The target is a MoaD/ThiS family protein from Streptosporangiales, or possibly one domain of it.

Target sequence: MTTFRVSGALLRFTDFQPRLRVADGTVQSAIDELVGRYPGMAEVLYDRNGRLRRTHRFALNGELLTGRFLHLEVGSDDQIDILLAVSGG

Starting antibody Fv, numbered sequentially along each chain: VH: DVKLVESGGGLVKLGGSLKLSCAASGFTFSDHTMSWVRQTPEKRLELVAVILGELGATYYPDTVKGRFTISRDNAQNTLYLQMSSLKSEDTALYYCARVGGSFTPYFDYWGQGTTLTVSS VL: DVVMTQTPLSLPVSLGDQASISCRSSQSLVDDDGINLLHWYLQKPGQSPKLLIYKASNRFSGVPDRFSGSGSGTDFTLKISRVEAEDLGVYFCSQSLDVDVTFGGGTKLEIK

Predicted structure:
Amino acid sequence: MTTFRVSGALLRFTDFQPRLRVADGTVQSAIDELVGRYPGMAEVLYDRNGRLRRTHRFALNGELLTGRFLHLEVGSDDQIDILLAVSGG
Amino acid sequence: DVKLVESGGGLVKLGGSLKLSCAASGFTFSDHTMSWVRQTPEKRLELVAVILGELGATYYPDTVKGRFTISRDNAQNTLYLQMSSLKSEDTALYYCARVGGSFTPYFDYWGQGTTLTVSS
Amino acid sequence: DVVMTQTPLSLPVSLGDQASISCRSSQSLVDDDGINLLHWYLQKPGQSPKLLIYKASNRFSGVPDRFSGSGSGTDFTLKISRVEAEDLGVYFCSQSLDVDVTFGGGTKLEIK
Repeated sequence: MTTFRVSGALLRFTDFQPRLRVADGTVQSAIDELVGRYPGMAEVLYDRNGRLRRTHRFALNGELLTGRFLHLEVGSDDQIDILLAVSGG
Repeated sequence: DVKLVESGGGLVKLGGSLKLSCAASGFTFSDHTMSWVRQTPEKRLELVAVILGELGATYYPDTVKGRFTISRDNAQNTLYLQMSSLKSEDTALYYCARVGGSFTPYFDYWGQGTTLTVSS
Repeated sequence: DVVMTQTPLSLPVSLGDQASISCRSSQSLVDDDGINLLHWYLQKPGQSPKLLIYKASNRFSGVPDRFSGSGSGTDFTLKISRVEAEDLGVYFCSQSLDVDVTFGGGTKLEIK
């Protein structure tokens, strides 16, 4: 089982559950399972074209994911975070 | 006024270690993504590391991944860069920089920099 | 691995001249919302870099309006309508399609 961590403003979409276990697979399959369990997350995570919104970032084991990351494999010791990139100004 | 002050630079032998610090003031430090950017002797600018404010997620380019660790102490308004296994290519002026964008980095404020020299 | 190429490497000018600096990227810098993720910095002699322009054309706070940025996709230009002594230094572009920022090699603006 892979751990999904949700924090901040996103918690209201997971019934305030900050950690969720999902089946091992890929980053994409983990997101699909999360959205299947909490359908309100789909509108938050995806734009109207079905692409991930840039208002959130993903991290795998504390490292920010860049480029094409949806096909990255995830296993039972892995943690995926959904994060906001915070800026000032 | 936003202020970033780096310290901890110096002369280190190949394979050595050094920790840089950056004292931040004039803004809510914990709200901002922070980074280290270095300038080589050839005057080229290179990203070294990025750390988010929330949950402290990090990014490293391959040139330093596994050797450098960015960290932050939000209670002390301080950014750190722990460097190990230093190479001659790491010789540079290291800047602490604040990220301006909400999801795509541009560096809106920079410190004065601290120099690392790696000698054989 | 987005490569940023600046031209010219050195740009000699007289005070009051218009100056134009080019930045090219190895791939498109347009995001899904049509925003060009290209930024410009000035490093004056003996100083750290300072942000001038973000997202291709937005002047950062305190930057005079004689600086303007333009371009889209892979080709970008910074223009200075009337060069002043305080504008001398090295100009860098950068891209930020992702968190992995890369910089151009710099263009030195100097008095001829």

All structures, and all verdicts on whether binding rises, falls or holds steady, are computed rather than measured.

## Trial 1: heavy-chain L55F + light-chain D32E

Once heavy-chain L55F + light-chain D32E is introduced, the antibody becomes a tighter binder in the prediction. In CDR-H2, Leu55 touches only target Leu83, whereas the broad ring of Phe55 also covers Arg5, Val6, Ser7 and Asp81. Heavy-chain Glu54 gains contact with target Ser7.

In CDR-L1, Asp32 sits near the like charge of target Asp47. The longer Glu32 instead lies against target Arg53 and Arg54 and hydrogen-bonds to the backbone of Arg54 and Thr55. Better coverage and less repulsion could both help, but their shares cannot be separated. The pair becomes the running best.

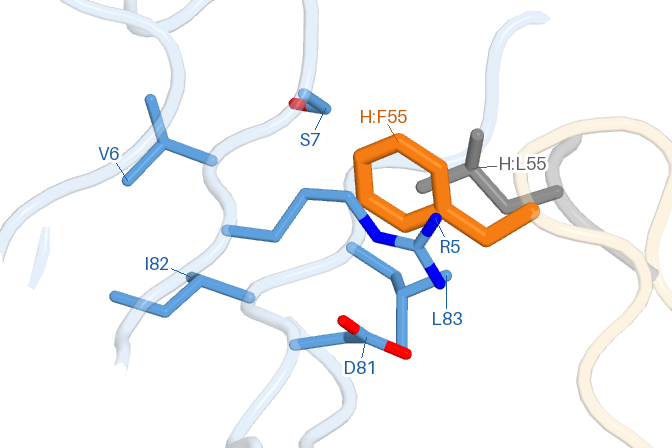
Heavy-chain L55F near target Arg5, Val6, Ser7, Asp81 and Leu83, with the old side chain gray, the new one orange and target residues blue. The close-ups each come from a single predicted structure, whose polar contacts are dashed; only those that persist from model to model count as bonds in the text.

## Trial 2: heavy-chain A57P + V99T

The heavy-chain A57P + V99T pair reduces predicted affinity for the target. In CDR-H2, Pro57 keeps alanine's contacts with target Leu64 and Leu83 and adds Ala59. However, heavy-chain Glu54 leaves target Ser7, and Phe55 leaves target Val6 and Asp81. Position 99 in CDR-H3 has no lasting target contact with either side chain. A disturbed CDR-H2 is a plausible cause, though either substitution could contribute. Neither is kept.

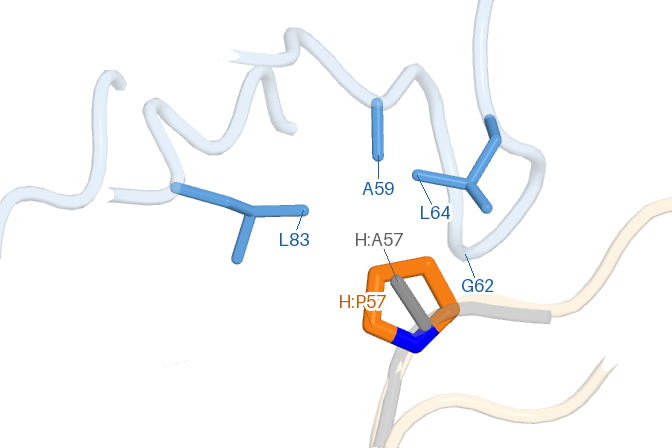
Heavy-chain A57P beside target Ala59, Gly62, Leu64 and Leu83.

## Trial 3: heavy-chain S102L

According to the prediction, heavy-chain S102L makes the binder worse at holding the target. This CDR-H3 residue rests on target Ala85 as either serine or leucine, so the added bulk finds no new partner. In CDR-H2, Leu52, Glu54 and Phe55 lose target Leu83, Ser7 and Val6, respectively. The larger side chain may shift how the antibody sits. Ser102 stays.

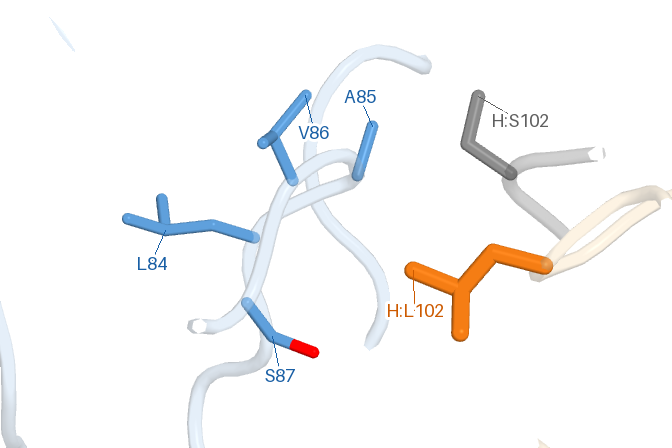
Heavy-chain S102L near target Leu84, Ala85, Val86 and Ser87, with the old binder overlaid on the new pose.

## Trial 4: heavy-chain F55M + A57P

Due to heavy-chain F55M + A57P, the modelled interaction is undermined. Phe55 spans the target surface from Arg5 to Leu83, but Met55 finds no stable contact, perhaps because a flexible chain cannot stand in for a flat ring. Pro57 again adds target Ala59, while heavy-chain Leu52 loses target Leu83 and Glu54 loses target Ser7. The blame cannot be divided, and both substitutions are dropped.

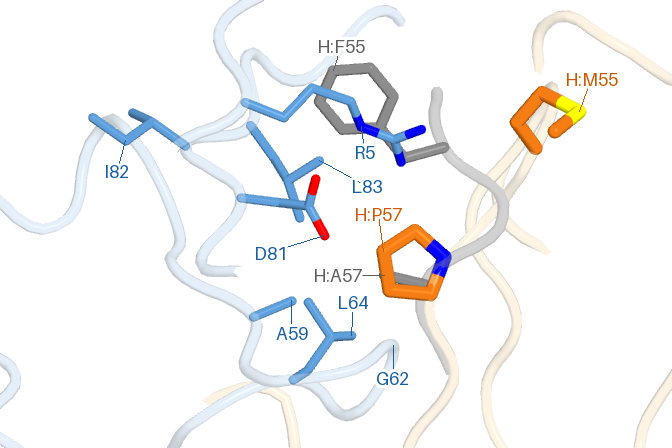
Heavy-chain F55M + A57P among target Arg5, Ala59, Leu64, Asp81 and Leu83.

## Trial 5: heavy-chain A57P

The heavy-chain A57P variant is predicted to bind less tightly than the running best. Proline adds target Ala59 and Gly62 to alanine's contacts, but heavy-chain Glu54 loses target Ser7, and Phe55 loses target Arg5 and Val6. Proline is therefore unfavorable even alone, possibly because its constrained backbone moves the neighboring residues out of place. Ala57 stays.

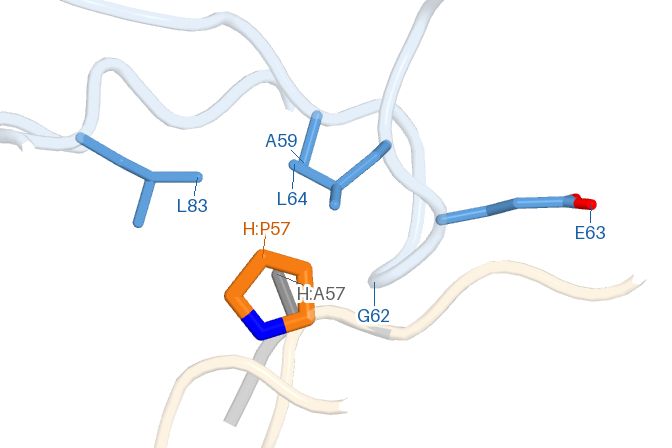
Heavy-chain A57P against target Ala59, Gly62, Leu64 and Leu83.

## Trial 6: heavy-chain E54V

With heavy-chain E54V in place, the antibody becomes a weaker binder in the model. Glu54 lies against target Ser7 and hydrogen-bonds to the backbone of Gly8. Valine cannot make that side-chain bond and touches target Leu83 instead, while heavy-chain Phe55 loses target Val6. A hydrophobic contact seems a poor exchange for a polar anchor here, so Glu54 is retained.

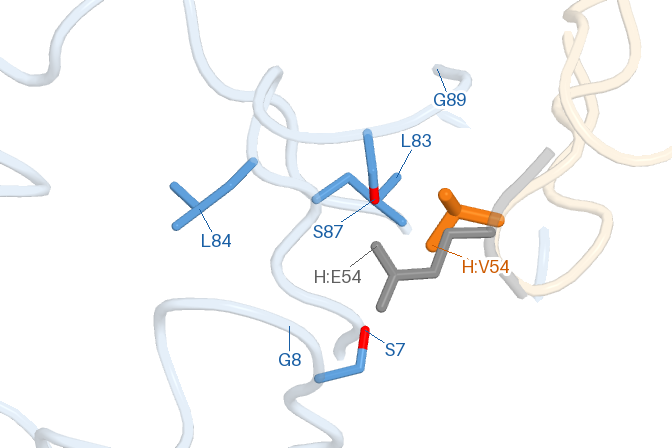
Heavy-chain E54V near target Ser7, Gly8 and Leu83.

## Trial 7: heavy-chain T58Y

The heavy-chain T58Y substitution is about neutral with respect to predicted affinity. Both threonine and tyrosine at this CDR-H2 position form backbone-to-backbone hydrogen bonds with target Gly62 and Leu64. Tyrosine also leans on target Gly62 and Glu63, with no evident benefit, which suggests that the main chain does most of the work. The running best keeps Thr58.

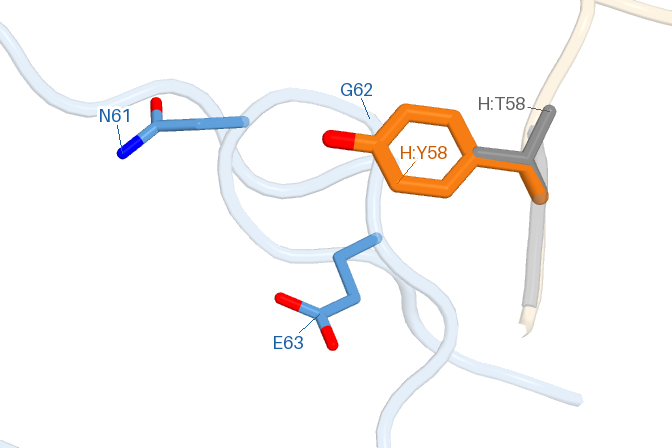
Heavy-chain T58Y beside target Asn61, Gly62 and Glu63.

## Trial 8: light-chain D98M

In the prediction, light-chain D98M leaves the binder worse at holding the target. Asp98 in CDR-L3 forms a salt bridge with target Arg54, hydrogen-bonds to the backbone of Gly67 and touches Thr66. Methionine preserves only the Thr66 contact. Losing the carboxylate beside a positive patch probably explains the decline, and Asp98 stays.

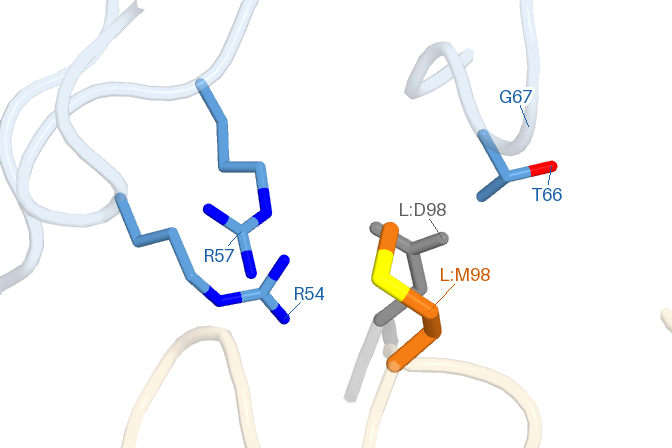
Light-chain D98M among target Arg54, Arg57, Thr66 and Gly67.

## Trial 9: heavy-chain D31M + light-chain D98S

Heavy-chain D31M + light-chain D98S undermines the predicted interaction. Position 31 in CDR-H1 only grazes target Ser87, before and after. Light-chain Ser98 gives up the salt bridge to target Arg54 and the bond to Gly67, and merely brushes Thr66. Heavy-chain Glu54 gains a hydrogen bond to target Ser7, but Phe103 loses its bond to target Arg57, and light-chain Glu32 leaves target Arg53. The result fits a need for charge at light-chain 98, although D31M may contribute. Neither is kept.

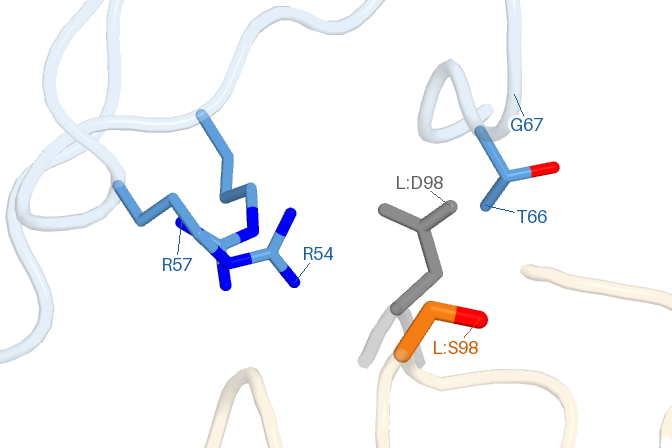
Light-chain D98S near target Arg54, Arg57, Thr66 and Gly67.

## Trial 10: heavy-chain L52D

Once heavy-chain L52D is introduced, the antibody is expected to be a tighter binder. Leu52 in CDR-H2 touches target Leu64 and Leu83, while aspartate keeps only Leu83. Heavy-chain Glu54 gains a hydrogen bond to target Ser7, and Phe103 loses contact with target His56. These contacts do not readily explain the gain, though a shorter side chain might let the loop settle better. L52D joins the running best.

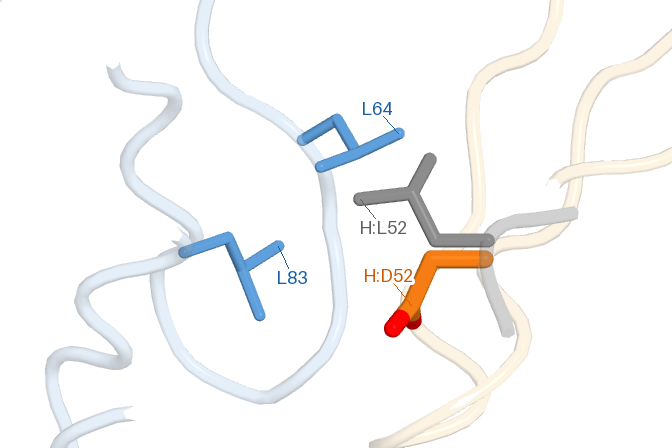
Heavy-chain L52D next to target Leu64 and Leu83.

## Trial 11: heavy-chain A57P + light-chain S96G

The combination heavy-chain A57P + light-chain S96G lowers computed affinity. Ala57 now touches target Gly62 and Leu64, and proline adds Ala59 and Leu83. Position 96 in CDR-L3 makes no persistent contact either way, while light-chain Leu37, Val99 and Asp100 pick up target Arg54, Arg57 and Thr66, respectively. These added contacts do not account for the loss. Proline's earlier showing makes it a suspect, but glycine could also loosen CDR-L3. Both are discarded.

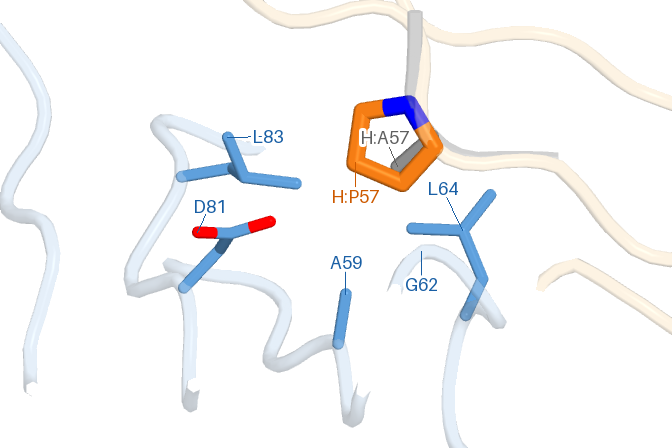
Heavy-chain A57P among target Ala59, Gly62, Leu64, Asp81 and Leu83.

## Trial 12: heavy-chain F103R

According to the prediction, heavy-chain F103R makes the binder no better or worse at holding the target. Phe103 in CDR-H3 rests on target Ala85 and hydrogen-bonds through its backbone to Arg57. Arginine trades these for contacts with target Arg54 and Thr55. That such a different residue does about as well suggests the ring is not an ideal fit. The running best is unchanged.

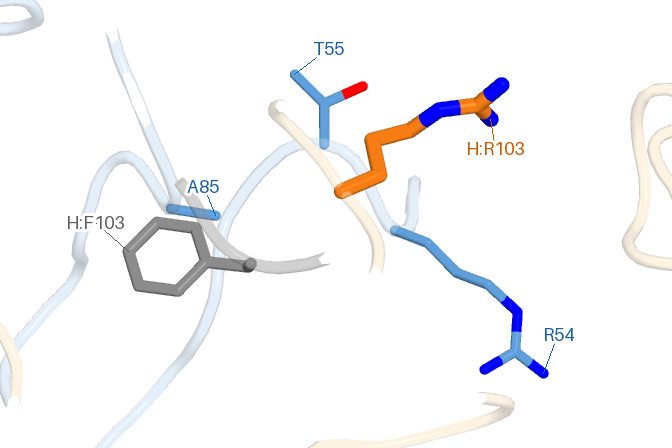
Heavy-chain F103R near target Arg54, Thr55 and Ala85, with the old binder overlaid on the new pose.

## Trial 13: heavy-chain F55V + F103H

Due to heavy-chain F55V + F103H, the interaction is predicted to weaken. The smaller Val55 keeps target Arg5 and Leu83 but loses Val6, Ser7 and Asp81. His103 touches target Thr55 in place of Arg57 and Ala85, and light-chain Asp98 gains a salt bridge with target Arg57. Since arginine at 103 tolerates similar losses, reduced coverage at 55 is the likelier cause, though it is not isolated. Neither is kept.

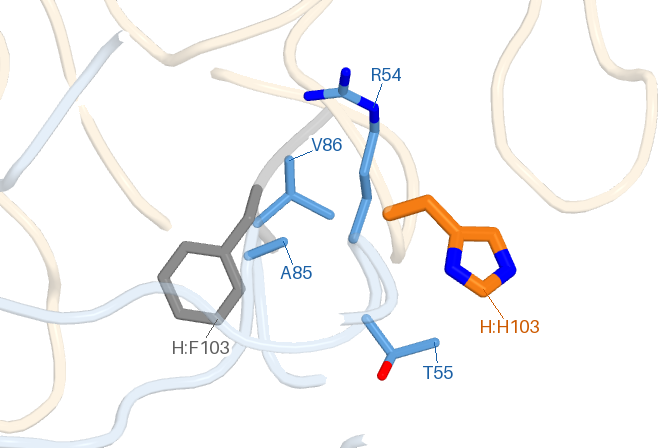
Heavy-chain F103H near target Arg54, Thr55, Ala85 and Val86, with the old binder overlaid on the new pose.

## Trial 14: heavy-chain S102D + light-chain Y54W

The heavy-chain S102D + light-chain Y54W variant is computed to bind about as tightly as the running best. Serine and aspartate at 102 both only skim target Ala85 and Val86. In the light-chain framework, Tyr54 grazes target Gly89, and tryptophan makes no regular contact. Both positions appear marginal in this design, and the pair is not carried forward.

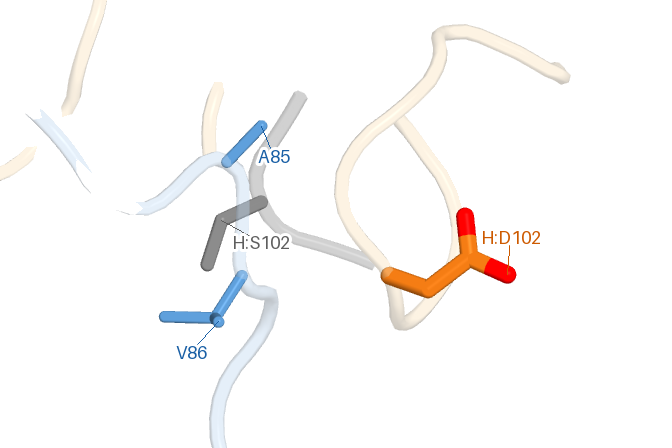
Heavy-chain S102D beside target Ala85 and Val86, with the old binder overlaid on the new pose.

## Trial 15: heavy-chain Y59F + F103M

Once heavy-chain Y59F + F103M is introduced, predicted binding is neither tighter nor weaker. In CDR-H2, Phe59 lies on target Leu64 and Thr66 just as tyrosine does, so the hydroxyl may be dispensable. Met103 keeps the backbone bond to target Arg57 and the Ala85 contact, and adds packing against Arg57 and Leu64. The extra reach brings no net gain in this pair, which is set aside.

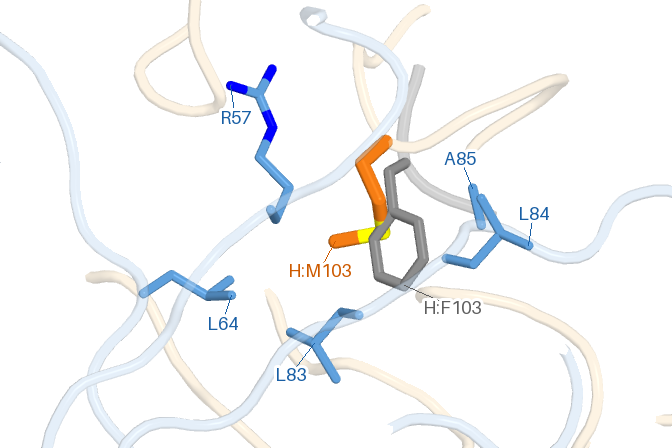
Heavy-chain F103M among target Arg57, Leu64, Leu83 and Ala85.

## Trial 16: heavy-chain F103L

The heavy-chain F103L substitution enhances predicted affinity for the target. Leucine keeps phenylalanine's backbone bond to target Arg57 and nestles among Arg57, Leu64, Leu83 and Ala85. Heavy-chain Leu103 and Thr104 both form new backbone-to-backbone hydrogen bonds with target Ala85, while Ser102 bonds to the backbone of target Leu84 and contacts Val86. Leucine's compact shape seems to let CDR-H3 lie close enough to pair with the target's main chain. F103L enters the running best.

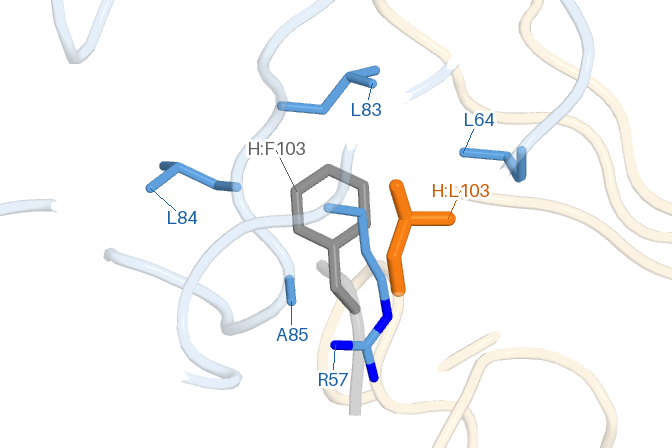
Heavy-chain F103L among target Arg57, Leu64, Leu83, Leu84 and Ala85.

## Trial 17: heavy-chain L103I

According to the prediction, heavy-chain L103I makes the binder worse at holding the target. Isoleucine loses all of leucine's contacts and touches only target Arg54. Heavy-chain Ser102 and Thr104 lose their bonds to target Leu84 and Ala85, although light-chain Glu32 gains a salt bridge with target Arg54. Isoleucine is the same size as leucine but branches closer to the backbone, so shape probably decides the fit. Leu103 stays.

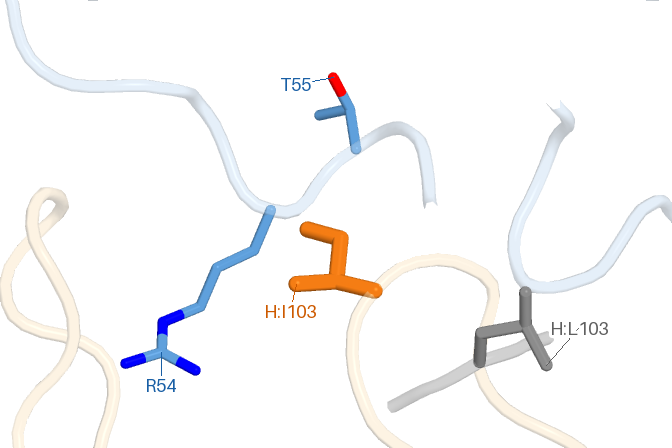
Heavy-chain L103I near target Arg54 and Thr55, with the old binder overlaid on the new pose.

## The best design

The best design comes from trial 16 and carries heavy-chain L52D + L55F + F103L with light-chain D32E. It is predicted to bind far better than the starting antibody, and its interface is modelled with confidence.

Final sequence: VH: DVKLVESGGGLVKLGGSLKLSCAASGFTFSDHTMSWVRQTPEKRLELVAVIDGEFGATYYPDTVKGRFTISRDNAQNTLYLQMSSLKSEDTALYYCARVGGSLTPYFDYWGQGTTLTVSS VL: DVVMTQTPLSLPVSLGDQASISCRSSQSLVDEDGINLLHWYLQKPGQSPKLLIYKASNRFSGVPDRFSGSGSGTDFTLKISRVEAEDLGVYFCSQSLDVDVTFGGGTKLEIK

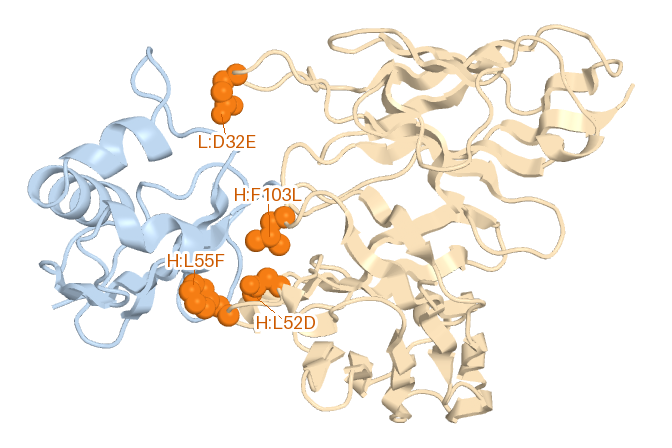
The whole final complex, with the target pale blue, the binder pale orange and the side chains that differ from the start as orange spheres.

## What this target wants

The predictions favor hydrophobic side chains of the right shape around target Leu64 and Leu83. Heavy-chain 103 does best as leucine, with CDR-H3 bonded to the backbone of target Leu84 and Ala85. Heavy-chain 55 does best as phenylalanine, covering the strands that carry target Arg5 and Leu83. Heavy-chain 52 nevertheless prefers aspartate to leucine, for unclear reasons.

Around this core, the favored contacts are polar: heavy-chain Glu54 at target Ser7 and Gly8, and acidic light-chain residues 32, 33 and 98 facing target Arg53 and Arg54. Heavy-chain 58 contributes backbone bonds, 59 an aromatic ring over target Leu64 and Thr66, and Lys65 a salt bridge to target Glu63.

The predictions argue against proline at heavy-chain 57, valine at 54, leucine at 102 and isoleucine at 103. They also discourage removing the charge at light-chain 98 and, less certainly, the ring at heavy-chain 55. Extra contacts at one position are no guarantee of a gain, especially when neighboring residues lose theirs.